# Designing a minibinder for a Bacteroidota glyoxalase

This site on a Bacteroidota glyoxalase sets aromatic and aliphatic side chains beside a loop bearing positively charged lysines. A binder has to cover oily surface while accommodating charges and backbone groups that would otherwise interact with water.

Target sequence: MITGLYETHIQVSDLKKSVEFYTQVLGLTLAHYDENRPIAFLWIGEDKKAMLGLWEQAENLQKRHFAFSCDKEFILNSAACFLNDHHLKPYNFLKNKSATPMVFSWMPALAIYFDDRDGNQLELISILEGDGQPELGIITYEEWLKLKR

Starting binder, 69 residues: GFLNMTKEEQKEFLIKEVPKYAYEYKYFLDENGYDSDLVDMDDFLDDVVNSDEAAEKLYNFFEEVKKKQ

This is the structural model for those sequences.
């Protein structure tokens, strides 16, 4: 039986710059680099449990979306500032001007988004405690605390 | 009804609907020629309420979504 997602990959325009970004800014660990194909693989979190592949393409990049599991307190208190300090643009699912992290009430989960240098849509997500309440929609964390049952 | 509201009242109403029907809102954008990955929600709703036709179209869309639930 399937026990989890082990690996996914994205296309990048400059492999060396993307490896630098994912390791030095996002804290992933380089697992394998093959300049001849060209590809790189990065460990996500604990060793050998999950991987992100970076495949270099010169043109016609297909943008993809995926989410990193992330600490709730970081998303809530630090992520927007961290992203801004690295010249990345945080946004939420509604794409409103507040750009505050938002709660998917049905999961429930807290999330915030940003794009890498090639336009791949990255997400930081943390599962929240309690039962999902899909009727609340996609709301702020403050609203979630007030409205959840 | 909705068309009797001021532009400010219409925007305030729609701002409250989008979070409740966020996936349907993104579907509406895509089906009406917008790119839901790029459109800023606040700017879109400002533009929508400046056109009675556009504002009513979005309102009616949300009303139809509610009937299916």
């Amino acid at each position: 039986m399937i026990t989890g997602l082990y690996e996914t990959h994205i296309q990048v325009s400059d492999l060396k710059k993307s490896v630098e970004f994912y390791t030095q800014v996002l804290g992933l660990t380089l697992a394998h680099y093959d300049e001849n194909r060209p590809i790189a693989f990065l460990w996500i979190g604990e060793d050998k449990k999950a991987m992100l592949g970076l495949w270099e393409q010169a043109e016609n990049l297909q943008k993809r979306h995926f989410a990193f599991s992330c600490d709730k307190e970081f998303i809530l208190n630090s992520a927007a500032c961290f992203l801004n300090d690295h010249h990345l643009k945080p946004y939420n699912f509604l794409k409103n001007k507040s750009a505050t992290p938002m709660v998917f009430s049905w999961m429930p989960a807290l999330a915030i988004y940003f794009d890498d240098r090639d336009g791949n849509q990255l997400e930081l997500i943390s599962i929240l405690e309690g039962d999902g309440q899909p009727e609340l929609g996609i709301i702020t964390y403050e609203e979630w605390l007030k409205l959840k049952r | 009804g909705f068309l009797n509201m001021t532009k400010e009242e219409q925007k305030e109403f729609l701002i409250k609907e989008v979070p409740k029907y966020a996936y349907e809102y993104k579907y509406f954008l895509d089906e009406n020629g917008y790119d839901s990955d790029l459109v800023d929600m606040d700017d879109f709703l400002d533009d929508v309420v400046n056109s009675d036709e556009a504002a009513e179209k979005l309102y009616n869309f949300f009303e139809e979504v509610k009937k299916k639930q």

All structures and outcomes here are model predictions, and experiments might show different effects on binding.

At the start, the binder's P19, A22, Y23 and K26 lie against a patch formed by target F93, L94, F104, W106 and I138. Binder D37 and residues 40 to 43 follow the target loop from L94 to K97. Each trial makes one substitution in the reference, meaning the best design so far.

## Trial 1: K20->Q

What happens when a lysine in binder helix 1 becomes neutral glutamine? The variant is predicted to bind far worse. K20 only grazes target G137, yet with Q20 the binder has no reliable placement. So faint a contact does not explain the loss.

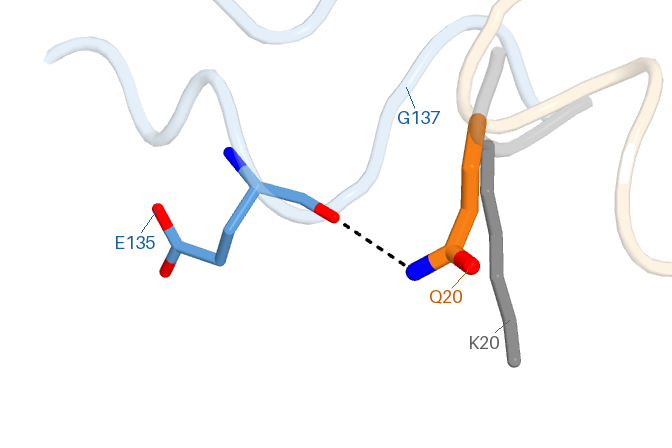
K20->Q is shown near target E135 and G137, with the old side chain gray, the new one orange and target residues blue. Dashes in these pictures mark polar contacts in a single prediction; a bond that most other predictions lack is treated as absent in the text.

## Trial 2: D42->E

Does a longer acid suit position 42 in helix 3? Glutamate comes out behind in the prediction. D42 rests against target K97 and hydrogen-bonds to its backbone, whereas the variant's pose is uncertain. The charge is unchanged, which suggests that reach matters here.

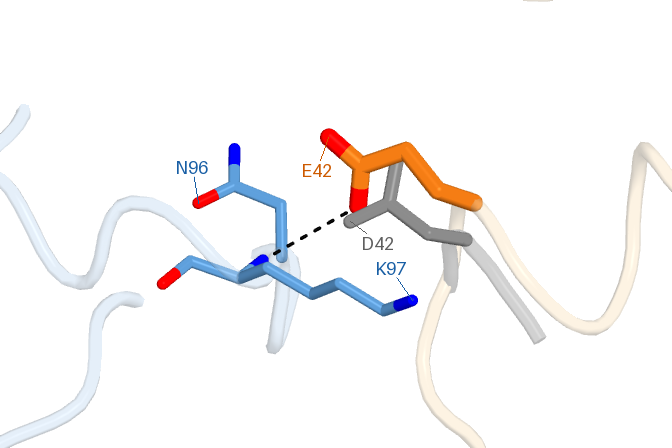
D42->E appears beside target N96 and K97.

## Trial 3: L38->W

How does tryptophan fare in place of a leucine in the binder's loop? It brings a predicted loss. L38 makes only marginal contact with target K95, and the W38 complex is too uncertain to interpret. A large ring may find little to bury itself against here.

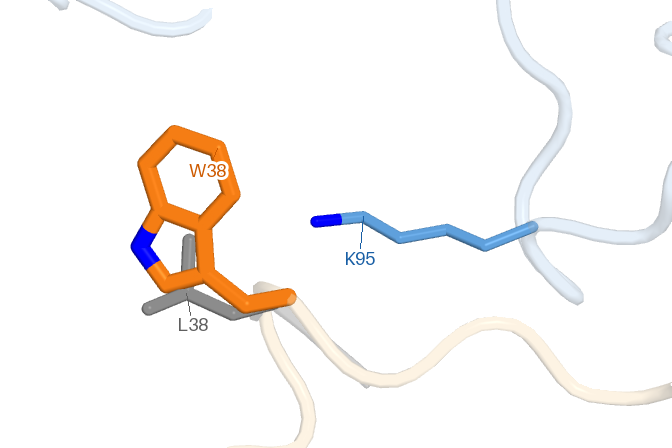
L38->W is drawn with target K95.

## Trial 4: D43->E

What does an extra methylene do for the acid at position 43 in helix 3? The predicted loss is large. D43 forms a salt bridge, a close pairing of opposite charges, with target K97, while E43 leaves the binding arrangement unresolved. The shorter side chain may hold its charge where the lysine can best meet it.

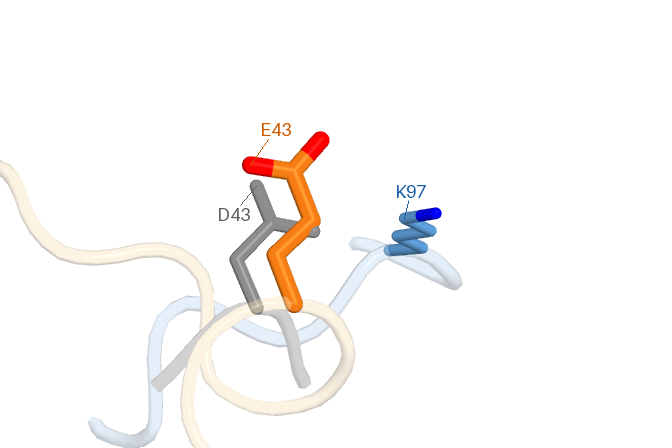
D43->E is seen alongside target K97.

## Trial 5: Y23->R

How does arginine compare with tyrosine at position 23 in helix 2? It comes out far behind in the prediction. Y23 nestles against target F93, F104 and I138 and hydrogen-bonds to W106; the R23 binder cannot be placed with confidence. Tyrosine offers a broad ring with a polar tip, and a flexible, charged chain is probably a poor replacement in these oily surroundings.

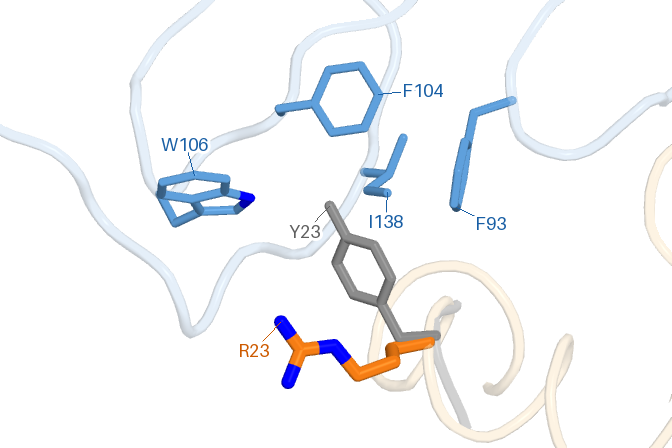
Y23->R is laid onto the earlier design's pose, among target F93, F104, W106 and I138.

## Trial 6: S36->D

What follows when a serine in the binder's loop becomes aspartate? This design is predicted to bind far better. S36 merely brushes target K95, but D36 lies against it, forms a salt bridge with it and hydrogen-bonds to it through the binder backbone. Neighboring binder D37 also trades its backbone hydrogen bond to K95 for a salt bridge. Surrounding the lysine with negative charge plausibly accounts for the gain, and S36->D is carried forward in the new reference.

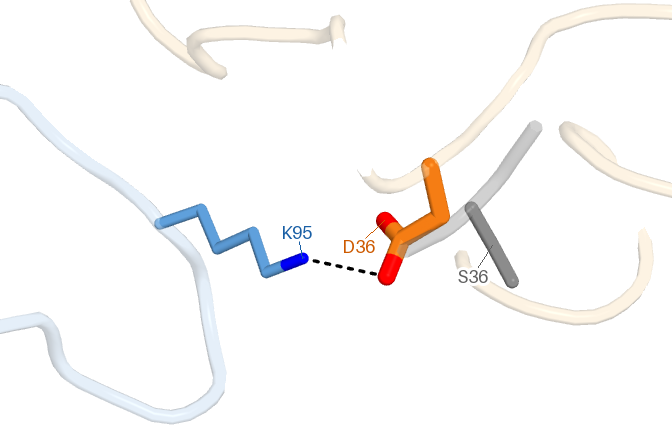
S36->D is shown with target K95.

## Trial 7: V18->K

Does lysine suit the place of a valine in helix 1? The result is a large predicted loss. V18 lightly touches target L94, and no dependable pose emerges for K18. A long, charged side chain may fit badly where a compact, nonpolar one sits.

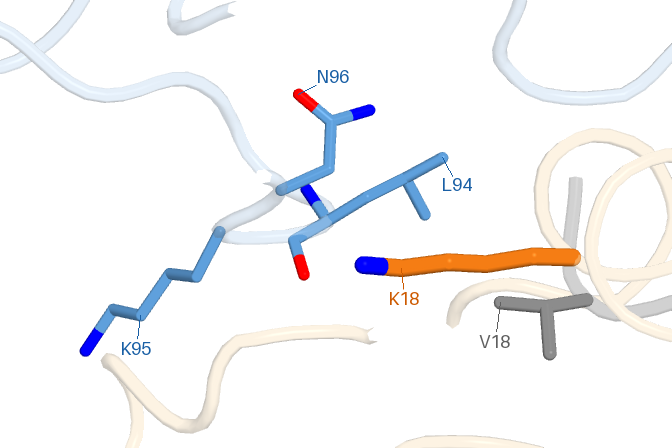
V18->K is overlaid on the earlier design's pose, near target L94, K95 and N96.

## Trial 8: D40->T

What if the loop aspartate just before helix 3 becomes threonine? The binder is predicted to bind worse. T40 still leans on target K97 but cannot make the salt bridge that D40 does, and binder D36 loses its backbone hydrogen bond to target K95. Contact alone seems not to replace the charge pairing.

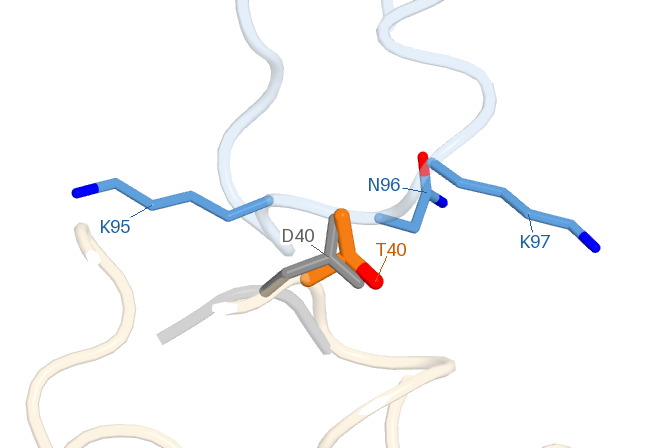
D40->T appears with target K95, N96 and K97.

## Trial 9: D42->G

What comes of removing the side chain at position 42? Glycine falls far behind in the prediction. The aspartate that contacts target K97 and bonds to its backbone is gone, and the pose becomes doubtful. Glycine may also loosen helix 3, which could help explain a larger loss than with glutamate.

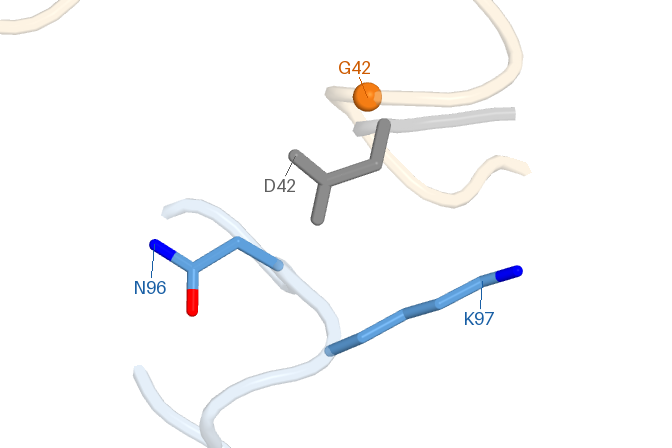
D42->G is drawn next to target N96 and K97.

## Trial 10: L38->D

How does aspartate fare at loop position 38? It gives a predicted gain and joins S36->D in the reference. Neither L38 in the previous reference nor D38 keeps a consistent contact with the target, so direct contacts do not explain the result. Given the loss with tryptophan, this spot may prefer a small, water-friendly residue, or added negative charge may complement the target's lysines from a distance.

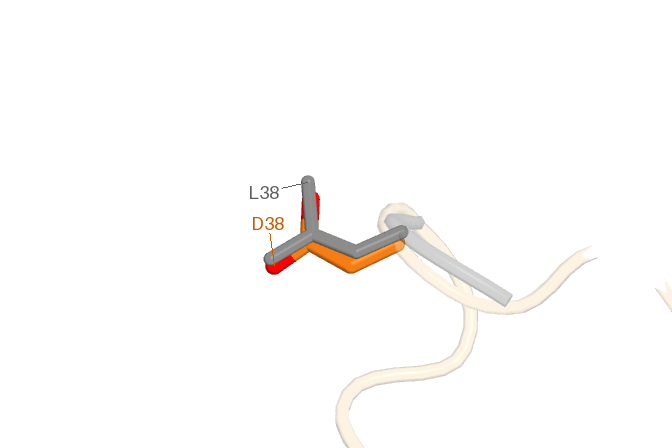
L38->D is shown with no target residue close enough to be drawn.

## Trial 11: P19->S

What changes when serine replaces the proline in helix 1? Serine comes out ahead in the prediction, and P19->S is carried forward too. P19 sits against target L94 and shares a backbone-to-backbone hydrogen bond with target I138. S19 gives up the L94 contact but keeps that bond, and its hydroxyl also bonds to the I138 backbone. The added polar interaction appears to outweigh the lost packing.

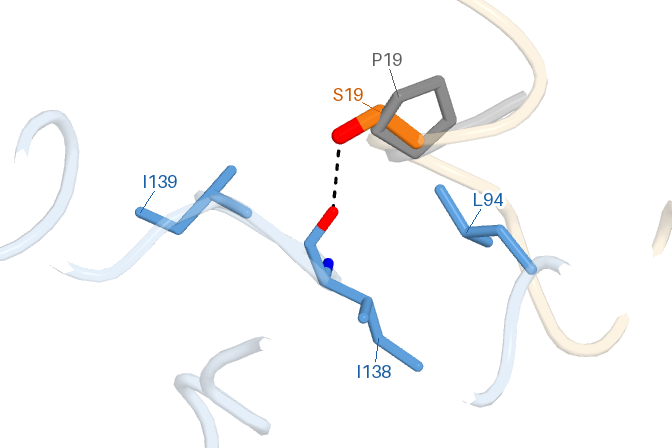
P19->S is seen with target L94, I138 and I139.

## Trial 12: K26->R

Are lysine and arginine interchangeable at position 26 in helix 2? With arginine, the design is predicted to bind far worse. R26 stays against target F93 but lacks the hydrogen bond that K26 makes to its backbone, and it brings positive charge close to target K95.

Binder D36 also loses its packing and salt bridge with K95, and binder Y23 loses contact with target I138, although binder D37 regains its backbone bond to K95. The bulkier cation probably disturbs the charge pairing around that lysine.

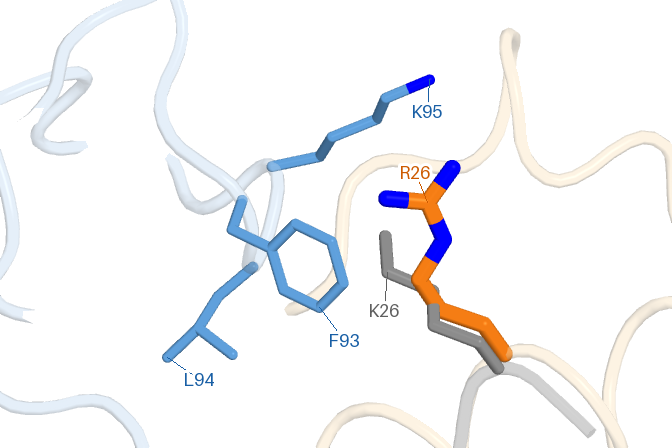
K26->R appears near target F93, L94 and K95.

## Trial 13: M41->F

What does an aromatic ring do in place of the methionine in helix 3? It produces a large predicted loss. Like M41, F41 contacts target L94 and N96 and makes a backbone-to-backbone hydrogen bond with K95. The difference lies at binder Y23, which loses target F104 and I138 and now rests on W106 without hydrogen-bonding to it. The rigid ring may shift the binder enough to unseat this tyrosine.

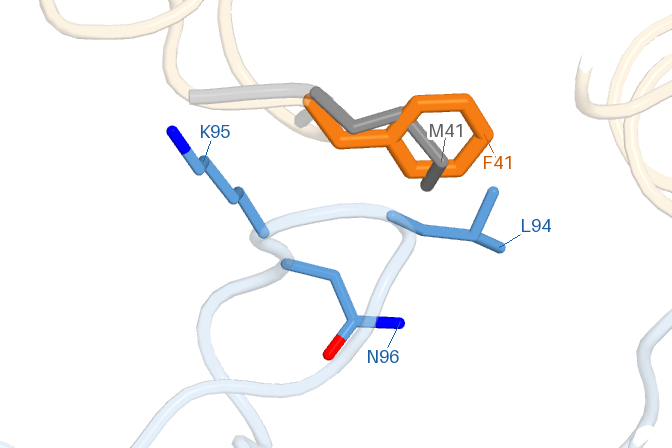
M41->F is shown against target L94, K95 and N96.

## Trial 14: M41->D

Does another acid belong at position 41? Aspartate ends up far behind in the prediction. M41 supplies nonpolar contact with target L94 and N96, whereas D41 yields no trustworthy pose. Despite the nearby lysines, a short, charged group is probably ill suited to covering leucine.

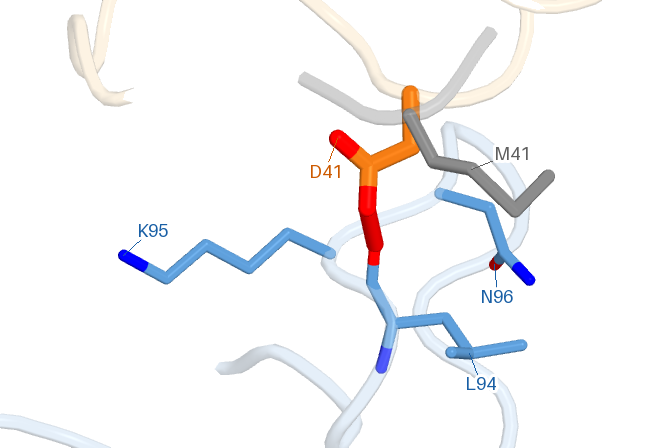
M41->D is drawn beside target L94, K95 and N96.

## Trial 15: V18->A

What happens when valine 18 is trimmed to alanine? The variant is predicted to bind worse. Either residue only skims target L94, but with A18, binder Y23 loses its packing with target F104 and I138 and its hydrogen bond to W106. Together with the lysine result, this suggests that valine's nonpolar bulk supports the interface indirectly.

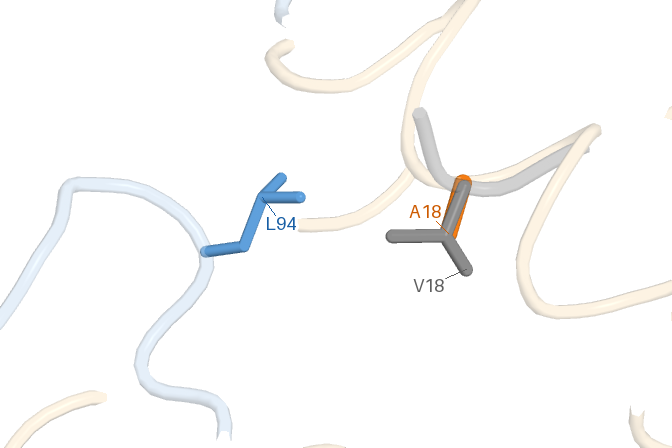
V18->A is seen near target L94.

## Trial 16: M41->L

How does leucine compare with methionine at position 41? The designs are about level in the prediction, and the reference keeps M41. L41 preserves the contacts with target L94 and N96 and the backbone bond with K95. Alongside phenylalanine and aspartate, this points to a preference for a medium-sized, nonaromatic, hydrophobic side chain.

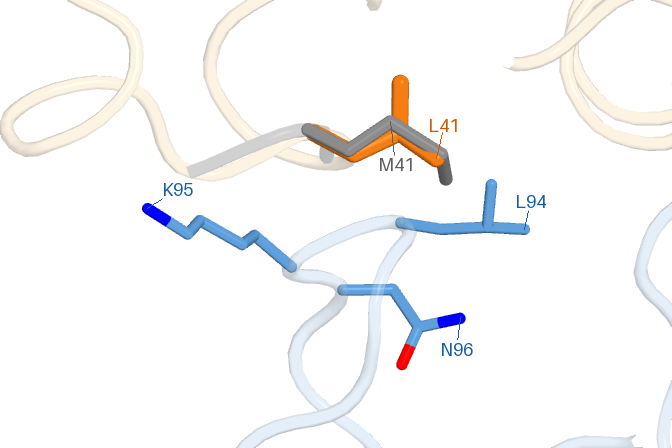
M41->L appears with target L94, K95 and N96.

## Trial 17: D42->E

How does glutamate at position 42 fare now that the reference carries S19, D36 and D38? It again brings a predicted loss. This time E42 reproduces aspartate's contact with target K97 and the hydrogen bond to its backbone. However, binder Y23, D36 and M41 lose their packing against target I138, K95 and L94, respectively, and binder K26 comes close to the like charge of K95. Accommodating the longer side chain may displace the rest of the interface.

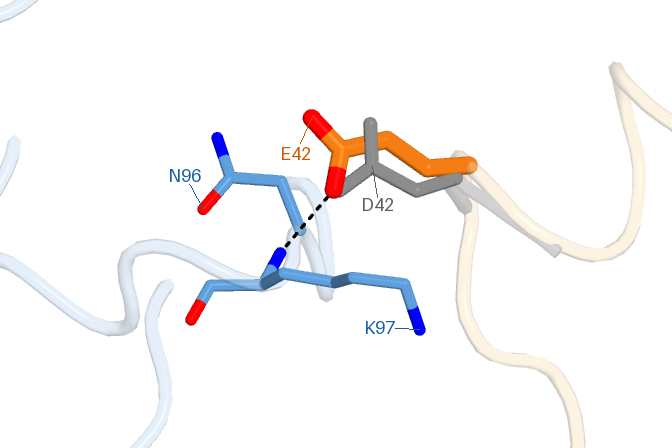
D42->E is shown next to target N96 and K97.

## What this target wants from a binder

The best design combines P19->S/S36->D/L38->D. It has a confidently modelled interface and is predicted to bind far better than the starting binder.

Final sequence: GFLNMTKEEQKEFLIKEVSKYAYEYKYFLDENGYDDDDVDMDDFLDDVVNSDEAAEKLYNFFEEVKKKQ

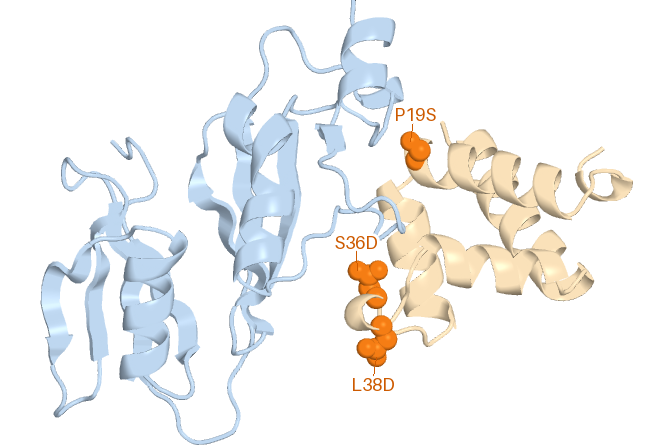
The whole final complex shows the target in pale blue and the binder in pale orange, with the side chains from P19->S/S36->D/L38->D as orange spheres.

The predictions favor acids along the target's lysine loop: binder D36 and D37 pair with K95, D40 and D43 pair with K97, and D42 bonds to the K97 backbone. Aspartate is preferred to glutamate at 42 and 43, and it is also favored at 38 without steady contact. Amid these acids, position 41 calls for methionine or leucine against target L94 and N96.

On the hydrophobic patch, the predictions favor binder Y23 against target F93, F104 and I138, with its hydrogen bond to W106. Binder A22 packs alongside, though no trial varies it. S19 and K26 bond to the target backbone at I138 and F93, and V18 seems to provide support.

The changes they disfavor are arginine at binder 23 or 26, a ring or an acid at 41, tryptophan at 38, lysine or alanine at 18, glutamine at 20, and loss of the acid at 40 or 42.